# Reading a Designed Interface on an AsnC/Lrp Ligand-Binding Domain

The target is the ligand-binding domain of a bacterial AsnC/Lrp-family transcription regulator. The site poses a mixed chemical problem. Greasy side chains (Met64, Leu114, Phe138, Leu140) lie close to charged ones (Asp56, Glu57, Glu123, Lys141), with His115 among them, and the strand from Thr134 to Phe138 offers its backbone for pairing. A binder has to satisfy all of these at once.

Target sequence: MLPAMDALLKLLRENAALSTVDLAGMLELSEDEIREKIRQAQADGDILGYQAILSDEANGVNAMQAVIEVKLTPERGGGFDRLAERISKYNEVKSCYLMSGGYDVLVIIDGNSLHEVASFVAEKLATIQGVTSTATHFLLKRYKENGVMIGGAEEVERLAVSP

The starting binder is an 87-residue miniprotein that meets this site with its second helix and its first strand.

Starting binder: SRERYLKLMRIYAQLSPVEQERFLRMLEELLEYLEERPPTEDTANLPKWTLSFHVGDDVVTFPMPPTPEEWKEIKEALQEAIAEMKR

Here is the predicted structure of the unmutated complex.
């Protein structure tokens, strides 16, 4: 017997824009039961947040992202958690992941200009005691993000017409 | 300086027109960032980091903060690449 909460979270993980009507139909629950389960999931910390994935046009011509490879000095006891948590508290940081090789922490930041990104790295990230190197790569184009295709149907049709 | 210029132009050539416009803007902003931050005697004490563009097999890397020689060379490569891209 699969719990209805687990089934709900699985559906929302794939598409959080599903309406309460759709979810109610899929799970054979009322809309009120769906609303209550969502509220409960948020209260319990199973749903941590929602974000829209926007087109490049909606983000604006000056929006940019950087992917930063960070190497850390290993702490006594073998952990990077304290440094990674400190890094993740900067508002500029959109993602911060402990990595299994090549470098220790992957950081993704957003900015409205190269100046903002460069200043963040130079003034905030590279200055942290325990950060031994950073390599910053600017994201030039998104093709797919969190399962969502970023190019529109017109780009796909243009490519399909080419020989 | 010549090597960075060529790599910037090779990266540019691999991009679509929309991506080229964004890349050109990024290079203009990098040039402005560098012009506002010429190296001083204190620059050697600042934490080191790198800034890179990578497309296909082409990688161009900028040491940050640059030494005075690197600063001059990087500015020249950016100025030449930006000028050519705007032609």
């Amino acid at each position: 017997m699969l719990p209805a909460m687990d089934a709900l979270l699985k559906l929302l993980r794939e598409n959080a824009a599903l309406s309460t009507v759709d979810l109610a139909g899929m799970l054979e629950l009322s809309e009120d039961e769906i609303r209550e389960k969502i509220r409960q999931a948020q209260a319990d910390g199973d749903i941590l947040g929602y974000q829209a994935i926007l087109s490049d046009e909606a983000n604006g011509v000056n929006a940019m992202q950087a992917v930063i490879e960070v190497k850390l000095t290993p702490e006594r006891g073998g952990g990077f958690d304290r440094l990674a948590e400190r890094i993740s508290k900067y508002n500029e940081v959109k993602s911060c992941y402990l990595m299994s090789g090549g470098y220790d922490v992957l950081v993704i930041i957003d900015g409205n200009s190269l100046h903002e990104v460069a200043s963040f790295v130079a003034e905030k990230l590279a200055t942290i005691q325990g950060v031994t190197s950073t390599a910053t790569h600017f994201l030039l184009k998104r093709y797919k993000e969190n399962g969502v295709m970023i190019g529109g149907a017109e780009e796909v049709e243009r490519l399909a017409v080419s020989p | 300086s010549r090597e960075r210029y060529l790599k910037l132009m090779r990266i540019y050539a691999q991009l679509s027109p929309v991506e080229q416009e964004r890349f050109l803007r990024m290079l203009e902003e990098l040039l402005e960032y560098l012009e506002e931050r010429p190296p001083t005697e204190d620059t050697a004490n600042l934490p080191k980091w790198t800034l890179s563009f990578h497309v296909g097999d082409d990688v161009v890397t900028f040491p940050m903060p640059p030494t005075p020689e690197e600063w001059k060379e990087i500015k020249e490569a950016l100025q030449e690449a930006i000028a050519e891209m705007k032609r």

Every structure and every binding outcome here is computed by a model, not measured. Each mutant below is built on the current lead, the best design so far.

## V18F and M26A

Both edits sit on helix 2 of the binder. Val18 has no steady contact with the target, while Met26 packs against the target's Met64, Phe138 and Leu140.

If you make V18F and M26A in this binder, predicted binding to the target goes up. Phe18 now lies against the target's Asp56, Glu57 and Val61, and Ala26 still touches Met64 and Phe138 while adding Leu114. A larger aromatic ring probably covers surface that valine leaves bare, though the pair is not separated here. Both edits are carried forward.

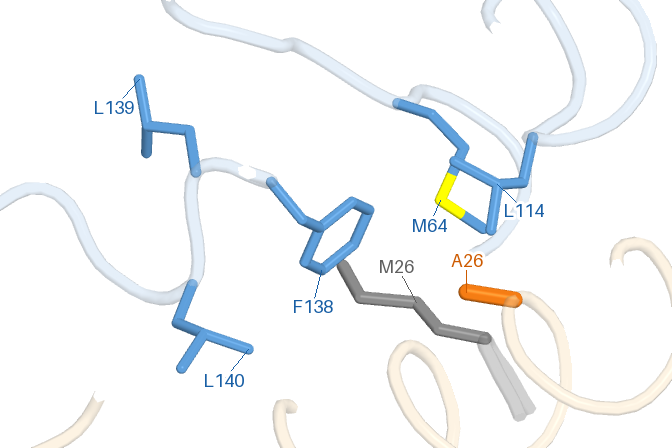
M26A, with the old side chain in gray, the new one in orange and the target's residues, including Met64, Leu114 and Phe138, in blue. Throughout, dashed lines are the polar contacts of just the one model drawn; the text goes by what most predictions agree on, which may be fewer bonds.

## E21R, E35D and V55L

On helix 2, Glu21 packs on the target's Val61 and Glu35 touches nothing steadily. On the strand, Val55 packs on the target's Leu140.

Binding to the target is what is examined for this triple mutant, and the predicted result is a gain over the running best. Arg21 hardly contacts Val61, Asp35 remains without a partner, and Leu55 keeps Leu140, where the binder's Ile11 joins it. The extra greasy surface of leucine may help, but the gain belongs to the set. All three edits join the current lead.

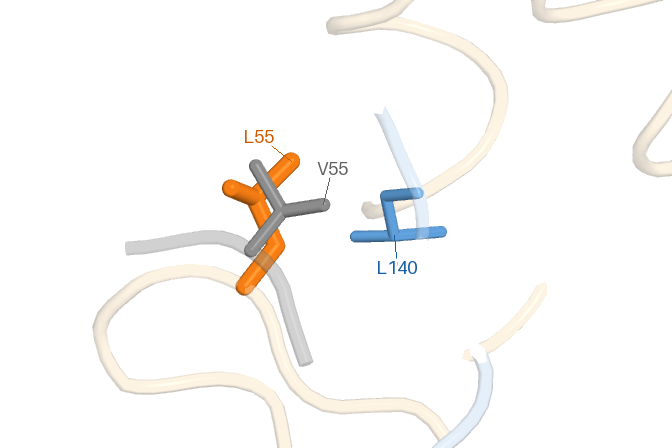
V55L beside the target's Leu140.

## R22N, F23Y and R25Q

These are three helix 2 edits. Arg22 forms a salt bridge with the target's Asp56, packs on Val61 and Met64, and hydrogen-bonds to the backbone of Leu140. Phe23 packs on Leu140. Arg25 hydrogen-bonds to Asn62 and packs on Met64.

For this mutant, predicted binding to the target deteriorates sharply. Asn22 keeps only Val61, Tyr23 keeps Leu140, and Gln25 keeps Asn62 but loses Met64. Asparagine is short and uncharged, so it probably cannot replace what Arg22 does. The current lead stands.

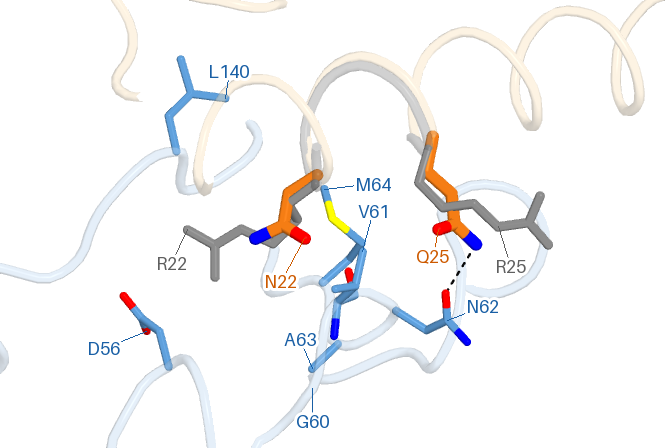
R22N and R25Q near the target's Asp56, Val61, Asn62 and Met64.

## Y33H and L51V

Tyr33, on helix 2, packs on the target's His115 and Ala118. Leu51, on the strand, packs on Thr136.

If you make Y33H and L51V in this binder, predicted binding to the target goes down by a large margin. The model cannot place either new side chain with confidence, so the contacts offer no explanation, and the two edits can't be told apart. The current lead is unchanged.

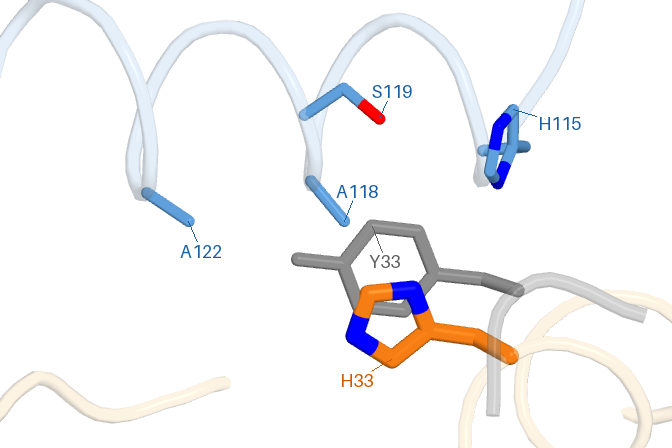
Y33H near the target's His115 and Ala118.

## F18T and L55M

In the current lead, Phe18 packs on the target's Asp56, Glu57, Gly60 and Val61, and Leu55 packs on Leu140.

Binding to the target is what is examined for this double mutant, and the predicted result is a large loss relative to the running best. Thr18 finds no steady contact, and Met55 only grazes Leu140. Threonine is probably too small and too polar to stand in for the ring. Neither edit is kept.

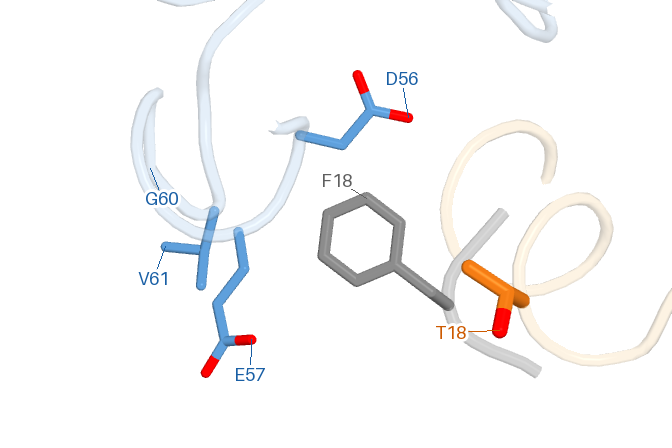
F18T near the target's Asp56, Glu57, Gly60 and Val61.

## Y33R, L51P and S52T

Tyr33 packs on the target's His115 and Ala118, and Leu51 on Thr136. Ser52 pairs backbone to backbone with Thr136 and Phe138.

For this mutant, binding to the target is predicted to deteriorate badly. Arg33 keeps Ala118 but not His115, Pro51 shifts to Phe138, and Thr52 holds its backbone pairing while adding His137. One plausible factor is the loss of the aromatic ring at position 33, although the trial can't isolate it. The current lead remains.

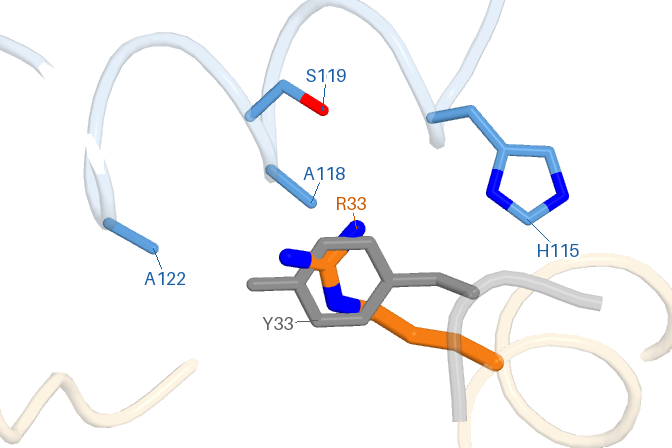
Y33R near the target's His115 and Ala118.

## R22Q

This single edit returns to Arg22, with its salt bridge to the target's Asp56, its packing on Val61 and Met64, and its hydrogen bond to the backbone of Leu140.

If you make R22Q in this binder, predicted binding to the target goes down, and by a lot. Gln22 retains none of those contacts and instead hydrogen-bonds to the backbone of Ala63. Glutamine is polar but shorter and neutral, which likely explains the lost reach and charge pairing. Because the edit stands alone, the loss is its own. Arg22 stays.

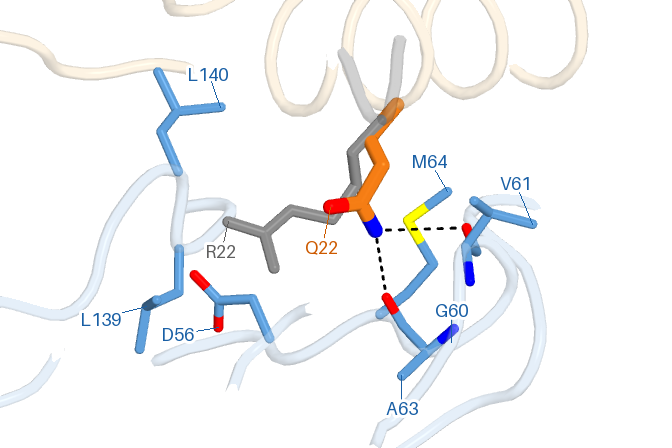
R22Q near the target's Asp56, Ala63, Met64 and Leu140.

## F23M and L51F

Phe23 packs on the target's Leu140, and Leu51 packs on Thr136.

Binding to the target is what is examined for this double mutant, and the predicted result is a clear loss relative to the running best. Phe51 gains contact with Leu114 and Phe138 while keeping Thr136, but Met23 touches nothing steadily. Elsewhere, the binder's Glu19 and Arg22 lose their salt bridges to Lys141 and Asp56. Those losses may outweigh the added greasy contact. The current lead holds.

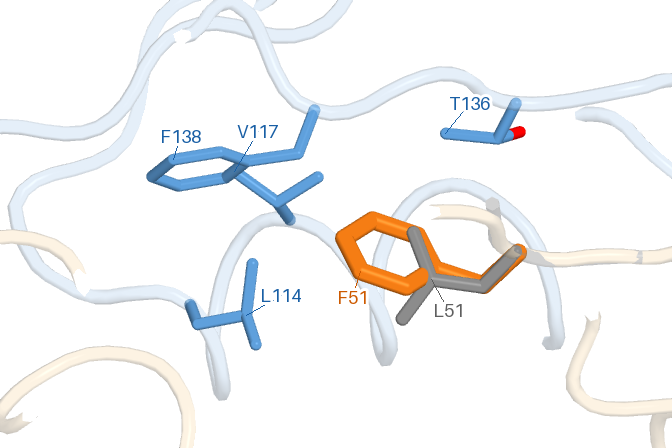
L51F near the target's Leu114, Thr136 and Phe138.

## E19R, F23L and E29N

On helix 2, Glu19 forms a salt bridge with the target's Lys141, and Phe23 packs on Leu140. Glu29 packs on Ser113 and Leu114, and its side chain hydrogen-bonds to the backbone of Leu114.

For this mutant, predicted binding to the target persists about unchanged. Arg19 pairs with Asp56 but now sits near the like charge of Lys141. Leu23 barely meets Phe138, while Asn29 keeps Glu29's contacts and adds His115. Gains and losses may simply cancel. With no improvement, the current lead is retained.

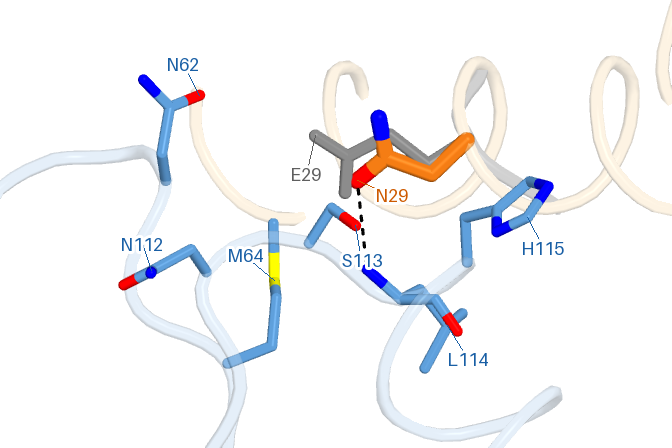
E29N near the target's Ser113, Leu114 and His115.

## R37I and S52T

Arg37, in a loop, hydrogen-bonds to the target's His115 and forms a salt bridge with Glu123. Ser52 pairs through its backbone with Thr136 and Phe138.

If you make R37I and S52T in this binder, predicted binding to the target goes down. Ile37 has no steady contact, whereas Thr52 keeps the pairing and adds His137. Isoleucine can't form a salt bridge with Glu123, which is a likely part of the cost. The current lead stays.

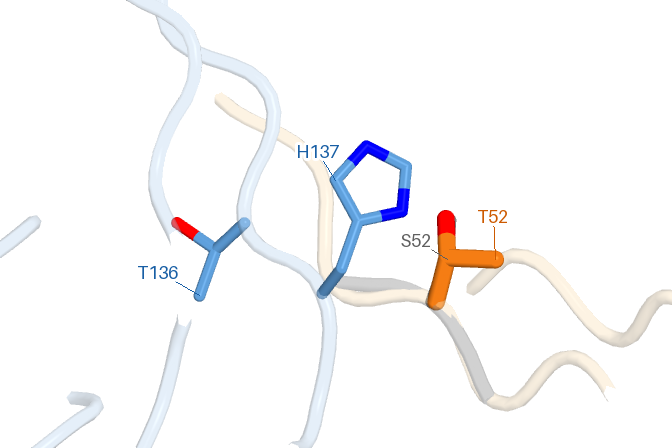
S52T near the target's Thr136 and His137.

## F18M, L30E and L51M

Phe18 packs on the target's Asp56, Glu57, Gly60 and Val61. Leu30 only brushes Leu114, and Leu51 packs on Thr136.

Binding to the target is what is examined for this triple mutant, and the predicted result is a large loss relative to the running best. None of the three new side chains is placed confidently, so the contacts don't say why. The current lead is kept.

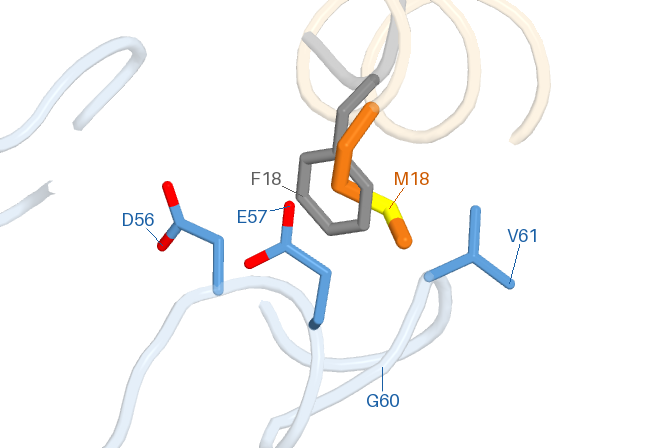
F18M near the target's Asp56, Glu57, Gly60 and Val61.

## E32T

Glu32, on helix 2, makes only marginal contact with the target's His115.

For this mutant, binding to the target is predicted to persist nearly unchanged. Thr32 packs on His115, and Tyr33 reaches Ser119, but Glu29 loses its hydrogen bond to the backbone of Leu114 and Arg37 loses the one to His115. These exchanges plausibly balance. Glu32 remains in the current lead.

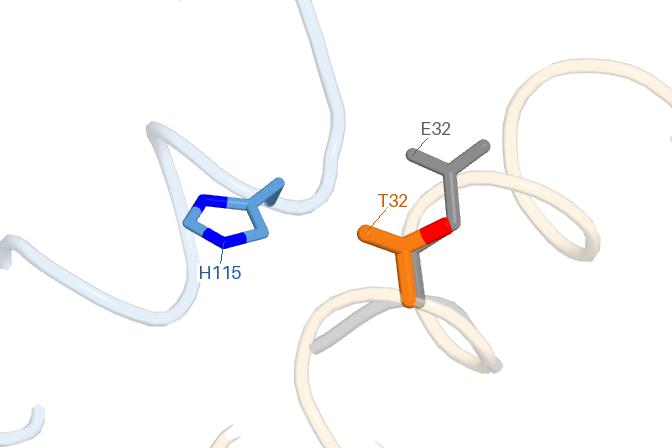
E32T near the target's His115.

## R22L, W49K and T50L

Arg22 holds the contacts described above. On the strand, Trp49 packs on the target's Ala118, Val121, Ala122 and Thr136, while Thr50 pairs backbone to backbone with Thr134 and Thr136.

If you make these three edits in this binder, predicted binding to the target goes down heavily. No new side chain has a trustworthy position. Putting a charged lysine where tryptophan meets greasy residues is a probable liability, but the trial doesn't isolate it. The current lead stands.

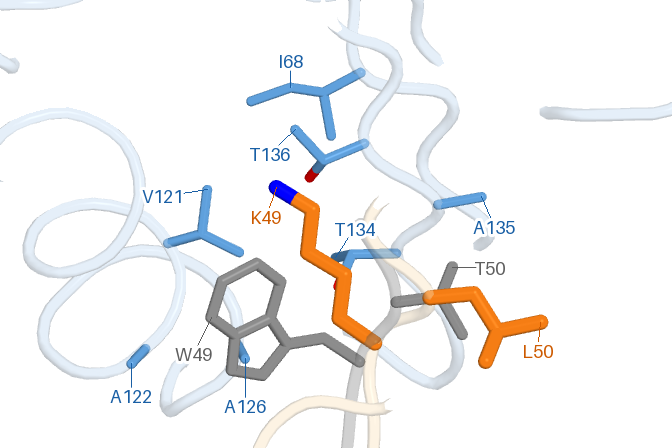
W49K and T50L, laid onto the earlier design's pose, near the target's Val121, Ala122, Thr134 and Thr136.

## F18V

This edit alone restores the starting residue at position 18, replacing a Phe18 that packs on the target's Asp56, Glu57, Gly60 and Val61.

Binding to the target is what is examined for the F18V mutant, and the predicted result is a large loss relative to the running best. Val18 makes no steady contact, and the neighboring Arg22 loses Asp56 and Val61. Valine is probably too small to cover this surface. Phe18 stays.

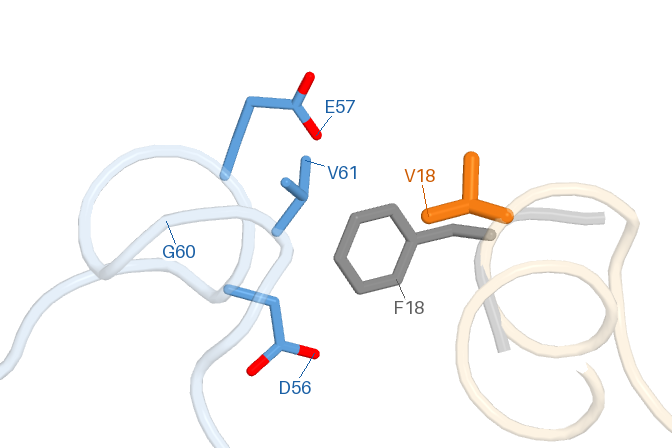
F18V near the target's Asp56, Glu57, Gly60 and Val61.

## E36R, W49F and H54F

Glu36, on helix 2, hydrogen-bonds to the target's His115. Trp49 packs on Ala118, Val121, Ala122 and Thr136, and His54 scarcely meets Leu140.

For this mutant, predicted binding to the target deteriorates greatly. Arg36 still bonds to His115 and Phe54 packs on His137, but Phe49 keeps only Val121 and Ala122. Phenylalanine's smaller ring system may leave part of tryptophan's surface uncovered. The current lead is untouched.

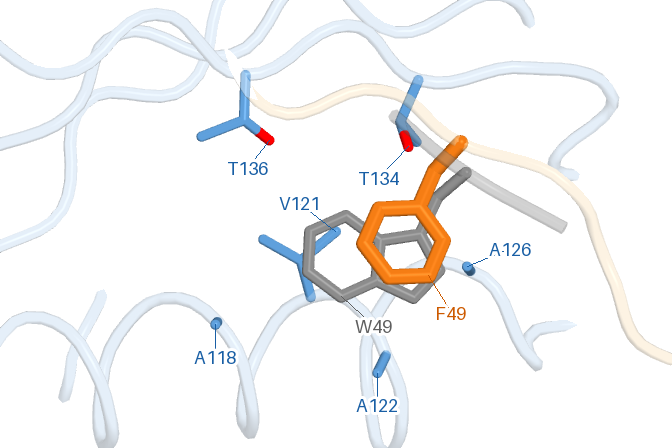
W49F near the target's Ala118, Val121, Ala122 and Thr136.

## E29D

Glu29 packs on the target's Ser113 and Leu114, with a side-chain hydrogen bond to the backbone of Leu114.

If you make E29D in this binder, predicted binding to the target goes up. Asp29 keeps all of those contacts and adds His115. Nearby, Glu32 packs on His115, and both Tyr33 and Arg37 reach Ser119. The shorter side chain, with its negative charge intact, perhaps suits this spot better. E29D joins the current lead.

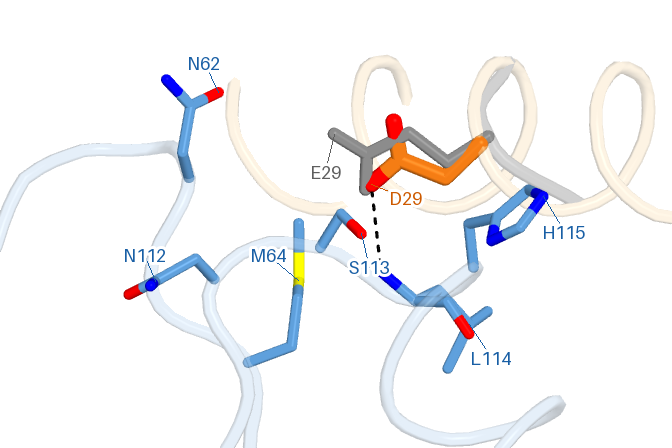
E29D near the target's Ser113, Leu114 and His115.

## R22L, A26L and R37K

Arg22 now packs on the target's Val61 and Met64 and hydrogen-bonds to the backbone of Ala63, Leu139 and Leu140. Ala26 packs on Met64, Leu114 and Phe138. Arg37 hydrogen-bonds to His115 and Ser119 and pairs with Glu123.

Binding to the target is what is examined for this triple mutant, and the predicted result is a large loss relative to the running best. Leu22 touches only Leu140, Leu26 keeps Ala26's neighbors, and Lys37 barely reaches Glu123. Leucine cannot make arginine's side-chain hydrogen bonds, a likely contributor. The current lead is kept.

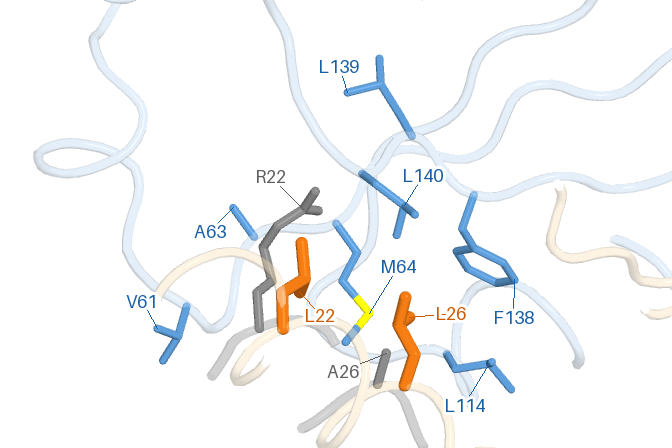
R22L and A26L near the target's Val61, Met64, Leu114 and Leu140.

## D29Y and E36A

Asp29 packs on the target's Ser113, Leu114 and His115 and hydrogen-bonds to the backbone of Leu114. Glu36 packs on and hydrogen-bonds to His115.

For this mutant, binding to the target is predicted to deteriorate severely. Tyr29 gains Asn62 and Met64 but loses His115, and Ala36 touches nothing steadily. Both edits remove a negative charge near His115, which may matter more than the new packing. The current lead stands.

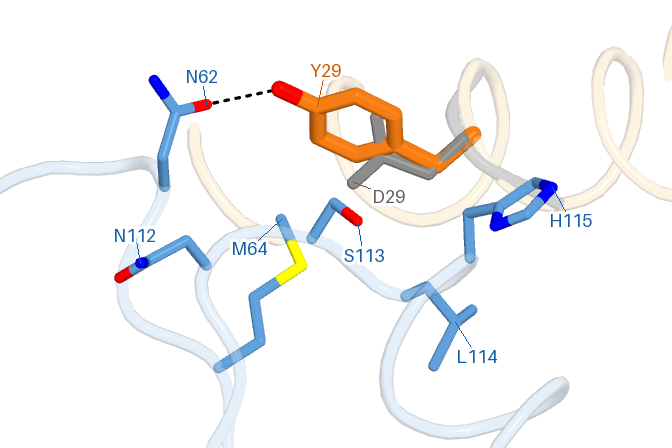
D29Y near the target's Asn62, Met64, Ser113 and Leu114.

## The Best Design

The best design carries V18F, E21R, M26A, E29D, E35D and V55L, and its predicted binding is far better than the starting binder's.

Final binder: SRERYLKLMRIYAQLSPFEQRRFLRALEDLLEYLDERPPTEDTANLPKWTLSFHLGDDVVTFPMPPTPEEWKEIKEALQEAIAEMKR

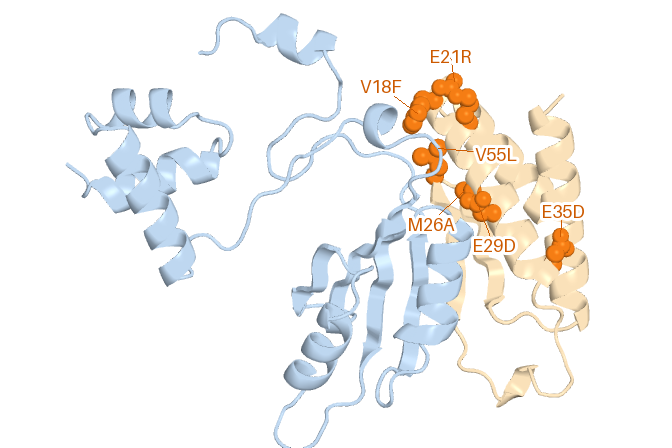
The whole final complex, with the target in pale blue, the binder in pale orange and the side chains that differ from the start as orange spheres.

## What This Target Wants from a Binder

The predictions favor a helix that is greasy and charged in the right places. Position 18 wants a large aromatic: valine alone costs a great deal, and threonine and methionine fail in company. Position 22 wants arginine, since glutamine alone is costly and asparagine and leucine appear only in losing sets. Position 29 favors a short acid, with aspartate ahead of glutamate in a clean comparison.

Other lessons are less certain because edits came together. Tyr33, Trp49 and Leu51 are never improved upon, which supports keeping an aromatic over His115 and Ala118, a broad ring against Ala118, Val121 and Ala122, and leucine beside Thr136. Arg37, facing Glu123, also looks worth keeping. Position 32 appears tolerant, and the strand's backbone pairing with Thr134, Thr136 and Phe138 runs through the best design.

What to avoid, on these predictions, is trimming Phe18 or neutralizing Arg22. Nor should you trust added contact by itself: Phe51 and Tyr29 both gain neighbors in mutants that lose.